Side-chain swaps in an antibody Fv modelled against UPF0291 protein B5F36_10735

The starting design is an antibody Fv that lies across the helices of UPF0291 protein B5F36_10735, from Eubacteriales. Every structure and outcome here is computed, so statements about binding describe the quality of a predicted interface and rest on no experiment.

Target sequence: MTEEKIRRISQLAQKSRTAAGLTEEEKAEQAALRREYIDAMKQSLKAQLDNTVVIDPDGKPRRLHPRS

Starting design: VH: EVQLVQSGAEVKKPGSSVKVSCKASGGNFFPHMRSWVRQAPGQGLEWMGVILLIAELTDYAQKFQGRVTITADESTSTAYMELSSLRSEDTAVYYCARPASYELPEVFDYWGQGTLVTVSS VL: NFMLTQPHSVSESPGKTVTISCTRSSGSIGNYFIQWYQQRPGSAPTTVIYRNTNRPSGVPDRFSGSIDSSSNSASLTISGLKTEDEADYYCQSFDINTLRFVFGGGTKLTVL

Co-folded model of the target and the binder:
Amino acid sequence: MTEEKIRRISQLAQKSRTAAGLTEEEKAEQAALRREYIDAMKQSLKAQLDNTVVIDPDGKPRRLHPRS
Amino acid sequence: EVQLVQSGAEVKKPGSSVKVSCKASGGNFFPHMRSWVRQAPGQGLEWMGVILLIAELTDYAQKFQGRVTITADESTSTAYMELSSLRSEDTAVYYCARPASYELPEVFDYWGQGTLVTVSS
Amino acid sequence: NFMLTQPHSVSESPGKTVTISCTRSSGSIGNYFIQWYQQRPGSAPTTVIYRNTNRPSGVPDRFSGSIDSSSNSASLTISGLKTEDEADYYCQSFDINTLRFVFGGGTKLTVL
């Protein structure tokens, strides 16, 4: 999720609070960007978990999840 | 440098409500999660709920569902937690917390100073 | 719903090593990251380990984190104990799909 897209979500949130509100196209854009934000967060968390190396009590490194 | 400054201590009667504020200074981070965590005297940390403004998401621990409301105002960089139907066991220090990075949403890096809420008759 | 269970207290002498456990009641501990926080009396918690094993800047390398899938637990290990390490320690987990955060019950570390 890029800083540019984060700024765009902020702009849409601010515009939604004005008297004019959002157009139907802007409402669709806002929903899509919010979903993209959540999906990117979930994907990033999963990717980092899949590549996590843990240290066993005996000090030996081990991958938490096997690579497929 | 991010600082979270909370509203002052409150003394409340059973059955009333309390609303605690948490103002962020240093960086306006619309994309960051903000959580509320409480700690009763001599007890452990207890997560109450979270708000993520960028996604218009809130969620609450099941224990507080129906009594807690978490809101935020982006223009003032302030989050709020309101707890209703107060009981003596709600006496606690209430903390707000957030991550340093929106890429690490699960980590509580910045904590407010805490707000003591005392519920007594 | 799941719980994170920690021993109520541990104690050890300065210079020694202590390990604080954090056992997850259901679901695999490997499916979620574990954080560790230190809390001194009268203060807000501070992060000492995040995402199982990482130390924030300023946290001494004598603090380390580990995961044991066979016991479904995480551990915080503090070597070379100092009196300043006397504090309460909490583990914490998060599930992004449900937005649920859970803290362990906390462990009081006494340095004798």
């Amino acid at each position: 999720m890029t800083e540019e897209k984060i700024r765009r979500i902020s702009q849409l949130a601010q515009k939604s609070r004005t008297a004019a509100g959002l157009t139907e196209e802007e409402k669709a854009e806002q929903a899509a960007l919010r979903r993209e934000y959540i999906d990117a967060m979930k994907q990033s968390l999963k990717a980092q978990l899949d590549n996590t190396v843990v240290i066993d009590p005996d000090g030996k490194p081990r991958r938490l999840h096997p690579r497929s | 440098e991010v600082q979270l400054v909370q509203s002052g201590a409150e003394v409340k009667k059973p059955g009333s409500s309390v609303k605690v504020s948490c103002k962020a200074s240093g960086g306006n981070f619309f994309p960051h999660m903000r959580s509320w965590v409480r700690q009763a005297p001599g007890q452990g940390l207890e997560w109450m709920g979270v708000i993520l403004l960028i996604a218009e998401l809130t969620d609450y621990a099941q224990k507080f569902q129906g009594r807690v409301t978490i809101t935020a105002d982006e223009s003032t960089s302030t989050a709020y937690m309101e707890l209703s139907s107060l009981r003596s066991e709600d006496t606690a220090v209430y903390y707000c917390a957030r991550p340093a990075s929106y890429e690490l949403p699960e980590v509580f890096d910045y904590w407010g100073q805490g707000t003591l809420v005392t519920v007594s008759s | 719903n799941f719980m994170l269970t920690q021993p109520h207290s541990v104690s050890e002498s300065p210079g020694k090593t202590v390990t604080i456990s954090c056992t997850r009641s259901s679901g695999s501990i490997g499916n979620y990251f574990i954080q560790w926080y230190q809390q001194r009396p009268g203060s807000a918690p501070t992060t000492v380990i995040y995402r199982n094993t990482n130390r924030p800047s300023g946290v001494p390398d004598r603090f380390s984190g580990s995961i044991d899938s066979s016991s479904n637990s995480a551990s915080l290990t503090i070597s070379g104990l100092k009196t300043e390490d006397e504090a309460d320690y909490y583990c914490q987990s998060f599930d992004i799909n449900t937005l649920r955060f859970v803290f362990g019950g906390g462990t009081k570390l006494t340095v004798l």

Binder residues are marked HC (heavy chain) or LC (light chain), and residues without a prefix belong to the target. Numbering is sequential along each chain.

The heavy chain covers the earlier part of the target sequence. HC F30 rests on I9, S10 and A13, CDR-H2 meets I6, I9, R34, Y37 and I38, and HC M33 and HC P105 both contact M41. From the framework, HC E74 forms a salt bridge with R17. The light chain continues along the helical surface from M41 to L49 and reaches the loop beyond it. Each candidate is made from the best design so far, called the template, and is compared with it.

(1) HC E56L replaces a CDR-H2 glutamate that lies against R34 and forms a salt bridge with it. The candidate scores below the template. No reliable pose emerges, so the contacts of the leucine are unknown. Leucine cannot pair with the arginine's positive charge, which is the likely cost.

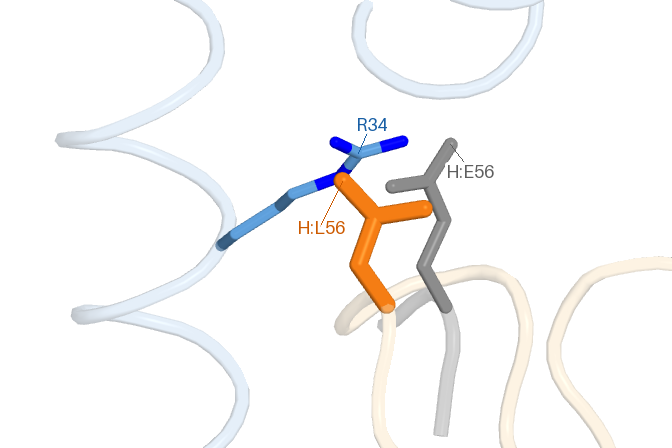
HC E56L beside R34, with the old side chain in gray, the new one in orange and the target in blue. Throughout, dashed lines are the polar contacts of just the one model drawn; the discussion ignores those that don't recur across predictions.

(2) HC A55Y enlarges a CDR-H2 alanine that rests on I38, and LC Y32W replaces a CDR-L1 tyrosine that only grazes L49. Predicted affinity falls, and the Fv cannot be placed with confidence. Both swaps add bulk that might crowd the interface, but this candidate alone cannot separate their effects.

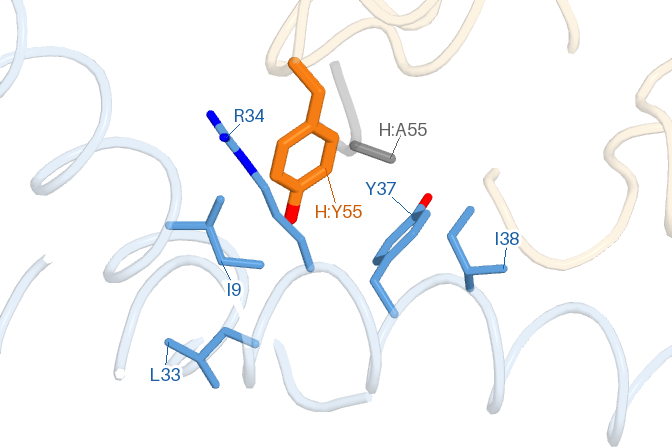
HC A55Y, laid onto the template's pose, near I9, R34, Y37 and I38.

(3) HC A55Y is made alone, again replacing the methyl group that meets I38. The modelled interface deteriorates sharply, leaving no dependable pose. The space beside the target helix is probably too tight for an aromatic ring. This swap is enough to explain the previous loss, although it is unclear why that loss is milder with LC Y32W present.

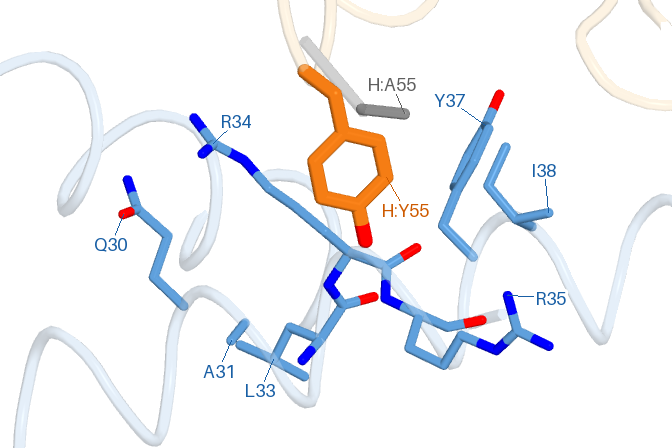
HC A55Y, superposed on the template's pose, with target residues including L33, R34, Y37 and I38.

(4) LC F33R puts arginine in place of a CDR-L1 phenylalanine that covers L45, Q48 and L49. The swap is expected to hurt, and the position of the Fv becomes uncertain. A plausible reason is that the two target leucines suit a nonpolar ring and offer nothing to offset the burial of a charge.

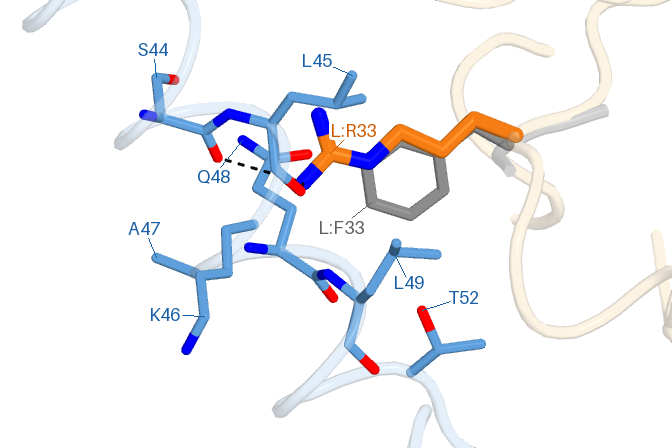
LC F33R and the target surface around L45, Q48 and L49.

(5) LC N31S alters a CDR-L1 asparagine in faint contact with L49 and H65, while LC N97D alters one in CDR-L3 that brushes K42. Predicted affinity rises, and the candidate becomes the template. LC S31 still only skims L49, but LC D97 forms a salt bridge with K46. Nearby, LC I96 trades M41 for K46 and LC L99 settles against K42, while LC G30 loses its backbone hydrogen bond to H65. An acid beside two target lysines is an appealing explanation, though neither swap is tested alone.

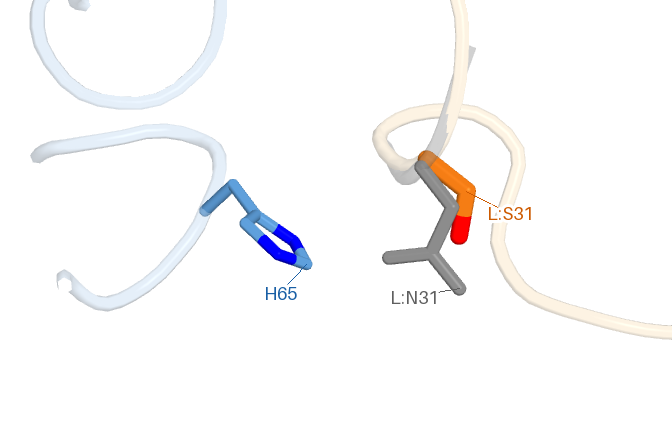
LC N31S shown with H65.

(6) HC M33S shortens the CDR-H1 methionine that contacts M41, and HC I54F enlarges the CDR-H2 isoleucine seated among I6, I9 and Y37. Together they score below the template and yield no trustworthy pose. Serine may leave M41 poorly covered, or the rigid ring may fit badly where isoleucine sat. Either or both could be responsible.

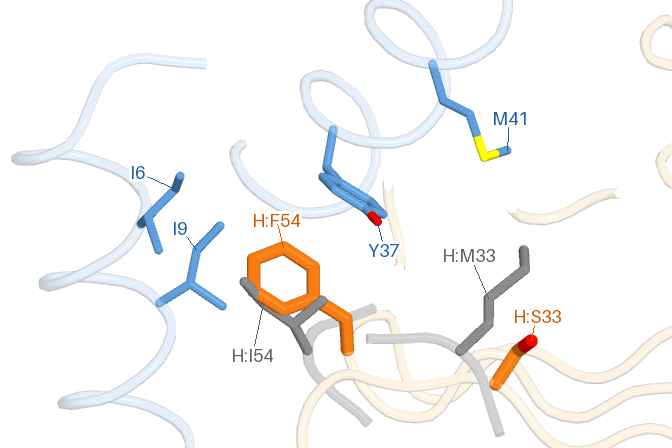
HC I54F and HC M33S with I6, I9, Y37 and M41.

(7) LC L99D introduces an acid at a CDR-L3 position where leucine leans on K42. The modelled interface deteriorates. The aspartate does form a salt bridge with K42, but the pose shifts: LC F33 leaves Q48 and L49 for K46, and LC I96 loses K46. New contacts also appear, with HC E106 against L45 and a backbone hydrogen bond between LC S31 and A47. These gains apparently do not repay the disturbed nonpolar packing.

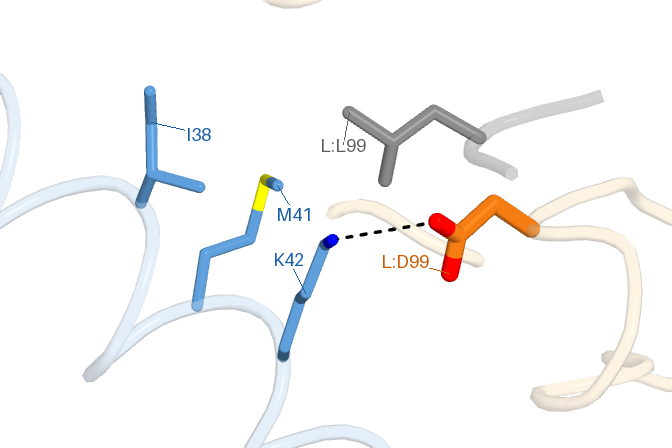
LC L99D with I38, M41 and K42.

(8) LC F33V exchanges the ring lying over L45, Q48 and L49 for a small branched side chain. Predicted affinity falls. Valine keeps both leucines but does not reach Q48, against which LC R51 now rests. LC G30 regains its bond to H65, LC I96 returns from K46 to M41, and LC L99 loses K42. Taken with LC F33R, this suggests that the position needs a broad surface as well as nonpolar character.

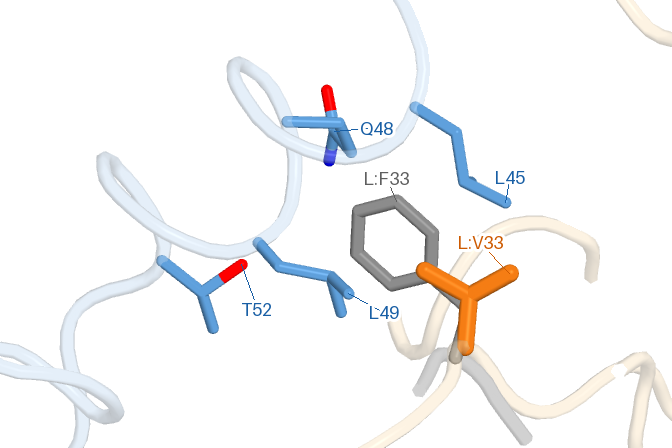
LC F33V facing L45, Q48, L49 and T52.

(9) HC E56D removes one methylene from the acid paired with R34. This candidate scores above the template and is carried forward. Aspartate retains both the packing and the salt bridge with R34, and LC L99 gains contact with M41. Since leucine fares poorly here, the charge seems to matter, and the shorter acid may supply it with less flexibility to give up.

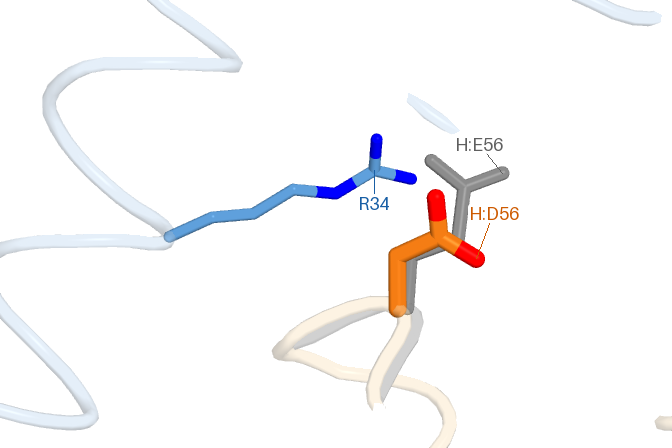
HC E56D next to R34.

(10) HC P31I replaces a CDR-H1 proline whose contact in the current template is a backbone hydrogen bond to Y37. The modelled interface improves, and the swap joins the template. Isoleucine preserves that bond and also presses against I6 and Y37. Its branched side chain probably fills this nonpolar patch more fully than the compact proline ring.

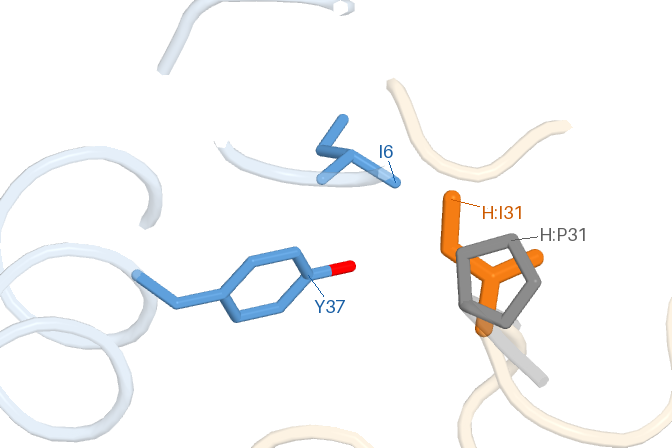
HC P31I with I6 and Y37.

(11) HC Y102W changes a CDR-H3 tyrosine that now only brushes Y37, and LC L99Q changes a leucine that by this point spans I38, M41 and K42. Predicted affinity falls steeply. The tryptophan lies against Y37 and HC I54 gains a backbone hydrogen bond to R34. The glutamine, however, keeps only a glancing contact with K42, and LC D97 loses its backbone hydrogen bond to that lysine. Loss of the leucine's packing would agree with the LC L99D result, but a penalty from the tryptophan cannot be excluded.

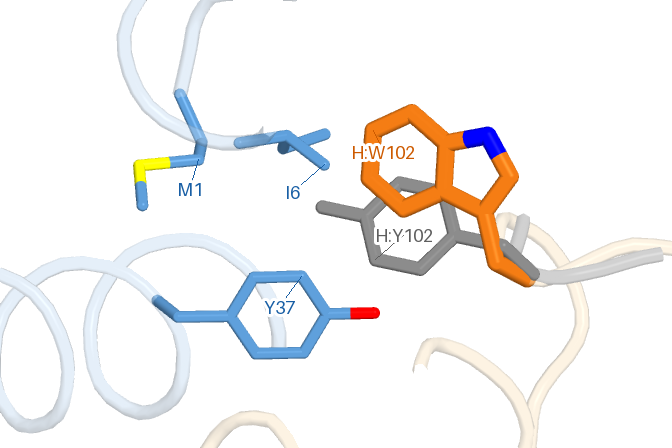
HC Y102W near M1, I6 and Y37.

(12) LC G30T adds a side chain to a CDR-L1 glycine whose backbone hydrogen-bonds to H65. The candidate scores about level with the template and is not kept. Threonine maintains the bond and adds contact with L64. Both partners lie in a target loop, where extra packing may be worth little.

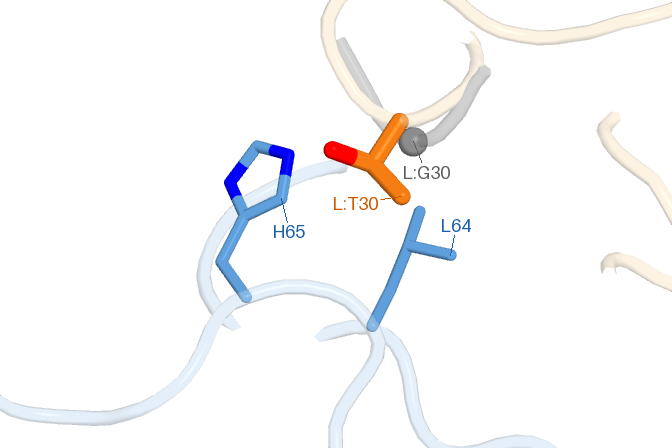
LC G30T beside L64 and H65.

(13) LC N52Y places an aromatic ring at a CDR-L2 position where asparagine just reaches T52 and L64. Predicted affinity hardly moves, so the template stands. Tyrosine rests on L49 and L64, while LC I96 loses its contact with K42. The gain at the edge of the site may be offset by this loss nearer the middle.

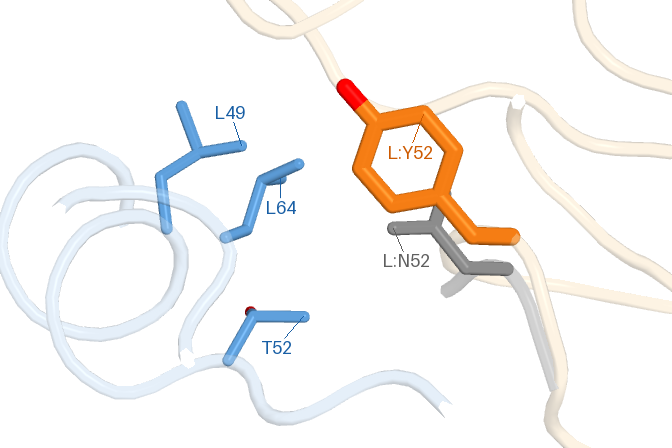
LC N52Y with L49, T52 and L64.

(14) HC A55V enlarges the alanine on I38, and LC I96F replaces a CDR-L3 isoleucine that lies along K42, L45 and K46. The modelled interface is about as good as before, and neither swap is adopted. Valine contacts R34, Y37 and I38, and phenylalanine contacts L45, K46 and L49. HC I54 gains a backbone hydrogen bond to R34, but HC D56 loses its packing and salt bridge there, and HC L52 parts from Y37. The larger residues seem to trade old contacts for new ones, though their separate effects are unknown.

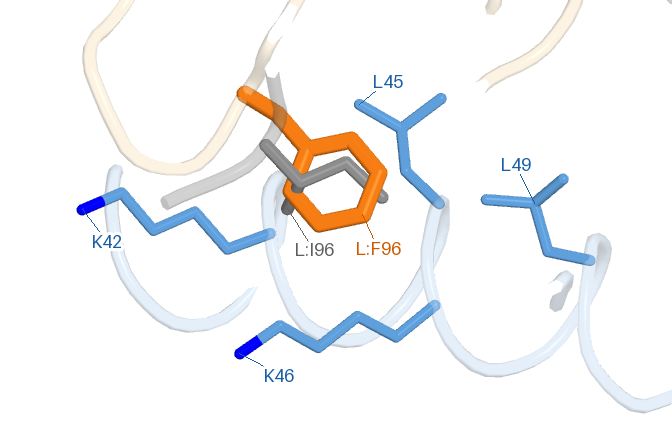
LC I96F along K42, L45, K46 and L49.

(15) LC S31G removes a serine in marginal contact with L49 and H65. It comes with LC D97H, which replaces the aspartate that has a salt bridge with K46 and a backbone hydrogen bond to K42. The pair is expected to hurt. Glycine still grazes L49, but histidine finds no lasting partner on the target. LC I96 slips from K46 to M41, and LC L99 loses I38 and M41. The acid may help hold CDR-L3 against the helix, although added flexibility from the glycine could also contribute.

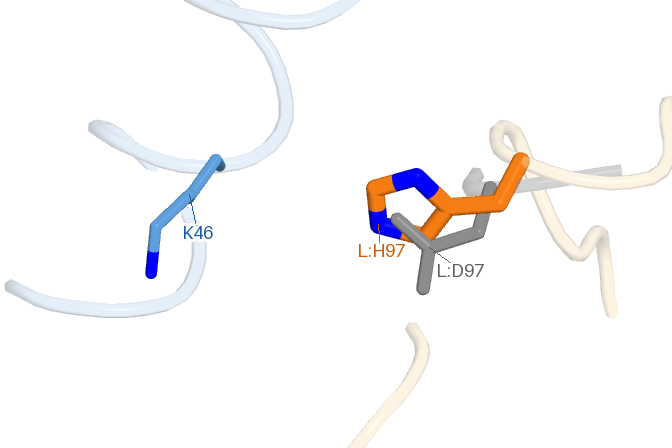
LC D97H shown with K46.

(16) HC Y102R substitutes arginine for the CDR-H3 tyrosine that lightly touches Y37. Predicted affinity rises, making this candidate the new template. The arginine has only tenuous contacts with M1, E3, I6 and Y37, which do not by themselves explain the gain. Attraction to the acidic E3 is possible, but no salt bridge is seen.

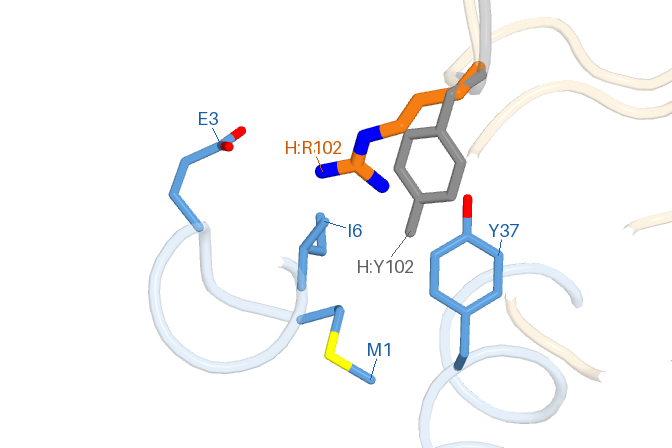
HC Y102R near M1, E3, I6 and Y37.

(17) LC G30T is applied to the updated template, in which the glycine sits in loose contact with L49 and H65. Predicted affinity is essentially unchanged, and glycine is retained. Threonine again meets L64 and makes a backbone hydrogen bond to H65, supporting the inference that these loop contacts add little.

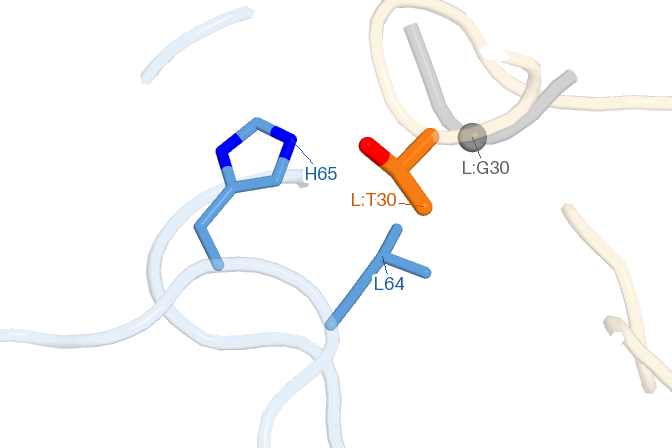
LC G30T in the updated template, with L64 and H65.

The best design overall is candidate 16, which carries HC P31I, HC E56D, HC Y102R, LC N31S and LC N97D. It scores far above the starting design, and its interface is predicted with moderate confidence.

Final design: VH: EVQLVQSGAEVKKPGSSVKVSCKASGGNFFIHMRSWVRQAPGQGLEWMGVILLIADLTDYAQKFQGRVTITADESTSTAYMELSSLRSEDTAVYYCARPASRELPEVFDYWGQGTLVTVSS VL: NFMLTQPHSVSESPGKTVTISCTRSSGSIGSYFIQWYQQRPGSAPTTVIYRNTNRPSGVPDRFSGSIDSSSNSASLTISGLKTEDEADYYCQSFDIDTLRFVFGGGTKLTVL

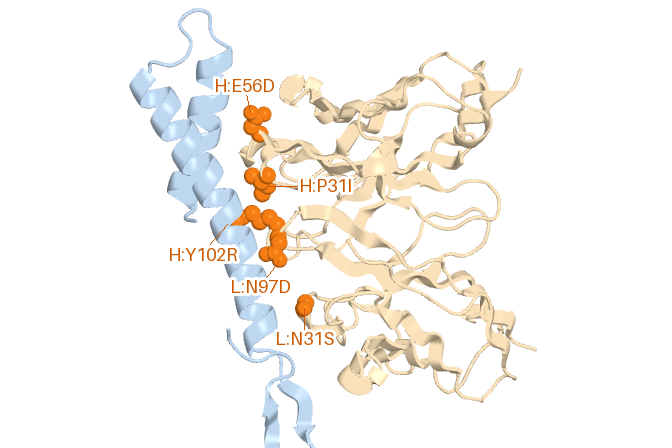
The final complex, with the target in pale blue, the binder in pale orange and the side chains that differ from the start as orange spheres.

Against this target, the predictions favor nonpolar side chains of fitting size along the helices. In the final model, HC F30 covers I9, S10 and A13, HC L52 meets Y37, HC I54 sits among I6, I9 and Y37, and HC M33 and HC P105 share M41. Isoleucine is preferred to proline at HC 31, although only its backbone bond to Y37 persists in that model. HC 55, against I38, is best kept small. The light chain is best served by a broad ring at LC 33 over L45, Q48 and L49, and by leucine at LC 99 over I38, M41 and K42, with LC F94 and LC I96 adding cover for L45.

Around this surface, the predictions favor complementary charge: aspartate at HC 56 for R34, alongside the unchanged pairing of HC E74 with R17. Aspartate at LC 97, near K42 and K46, is favored together with serine at LC 31, though the final model retains its backbone bond to K42 without the salt bridge to K46. Arginine is preferred at HC 102, near E3, for reasons that remain uncertain.

The predictions argue against tyrosine at HC 55, removal of the acid at HC 56, and a small or charged residue at LC 33. They also disfavor a polar replacement for LC L99, even one that gains a salt bridge. Extra packing on the target loop around L64 brings no predicted benefit.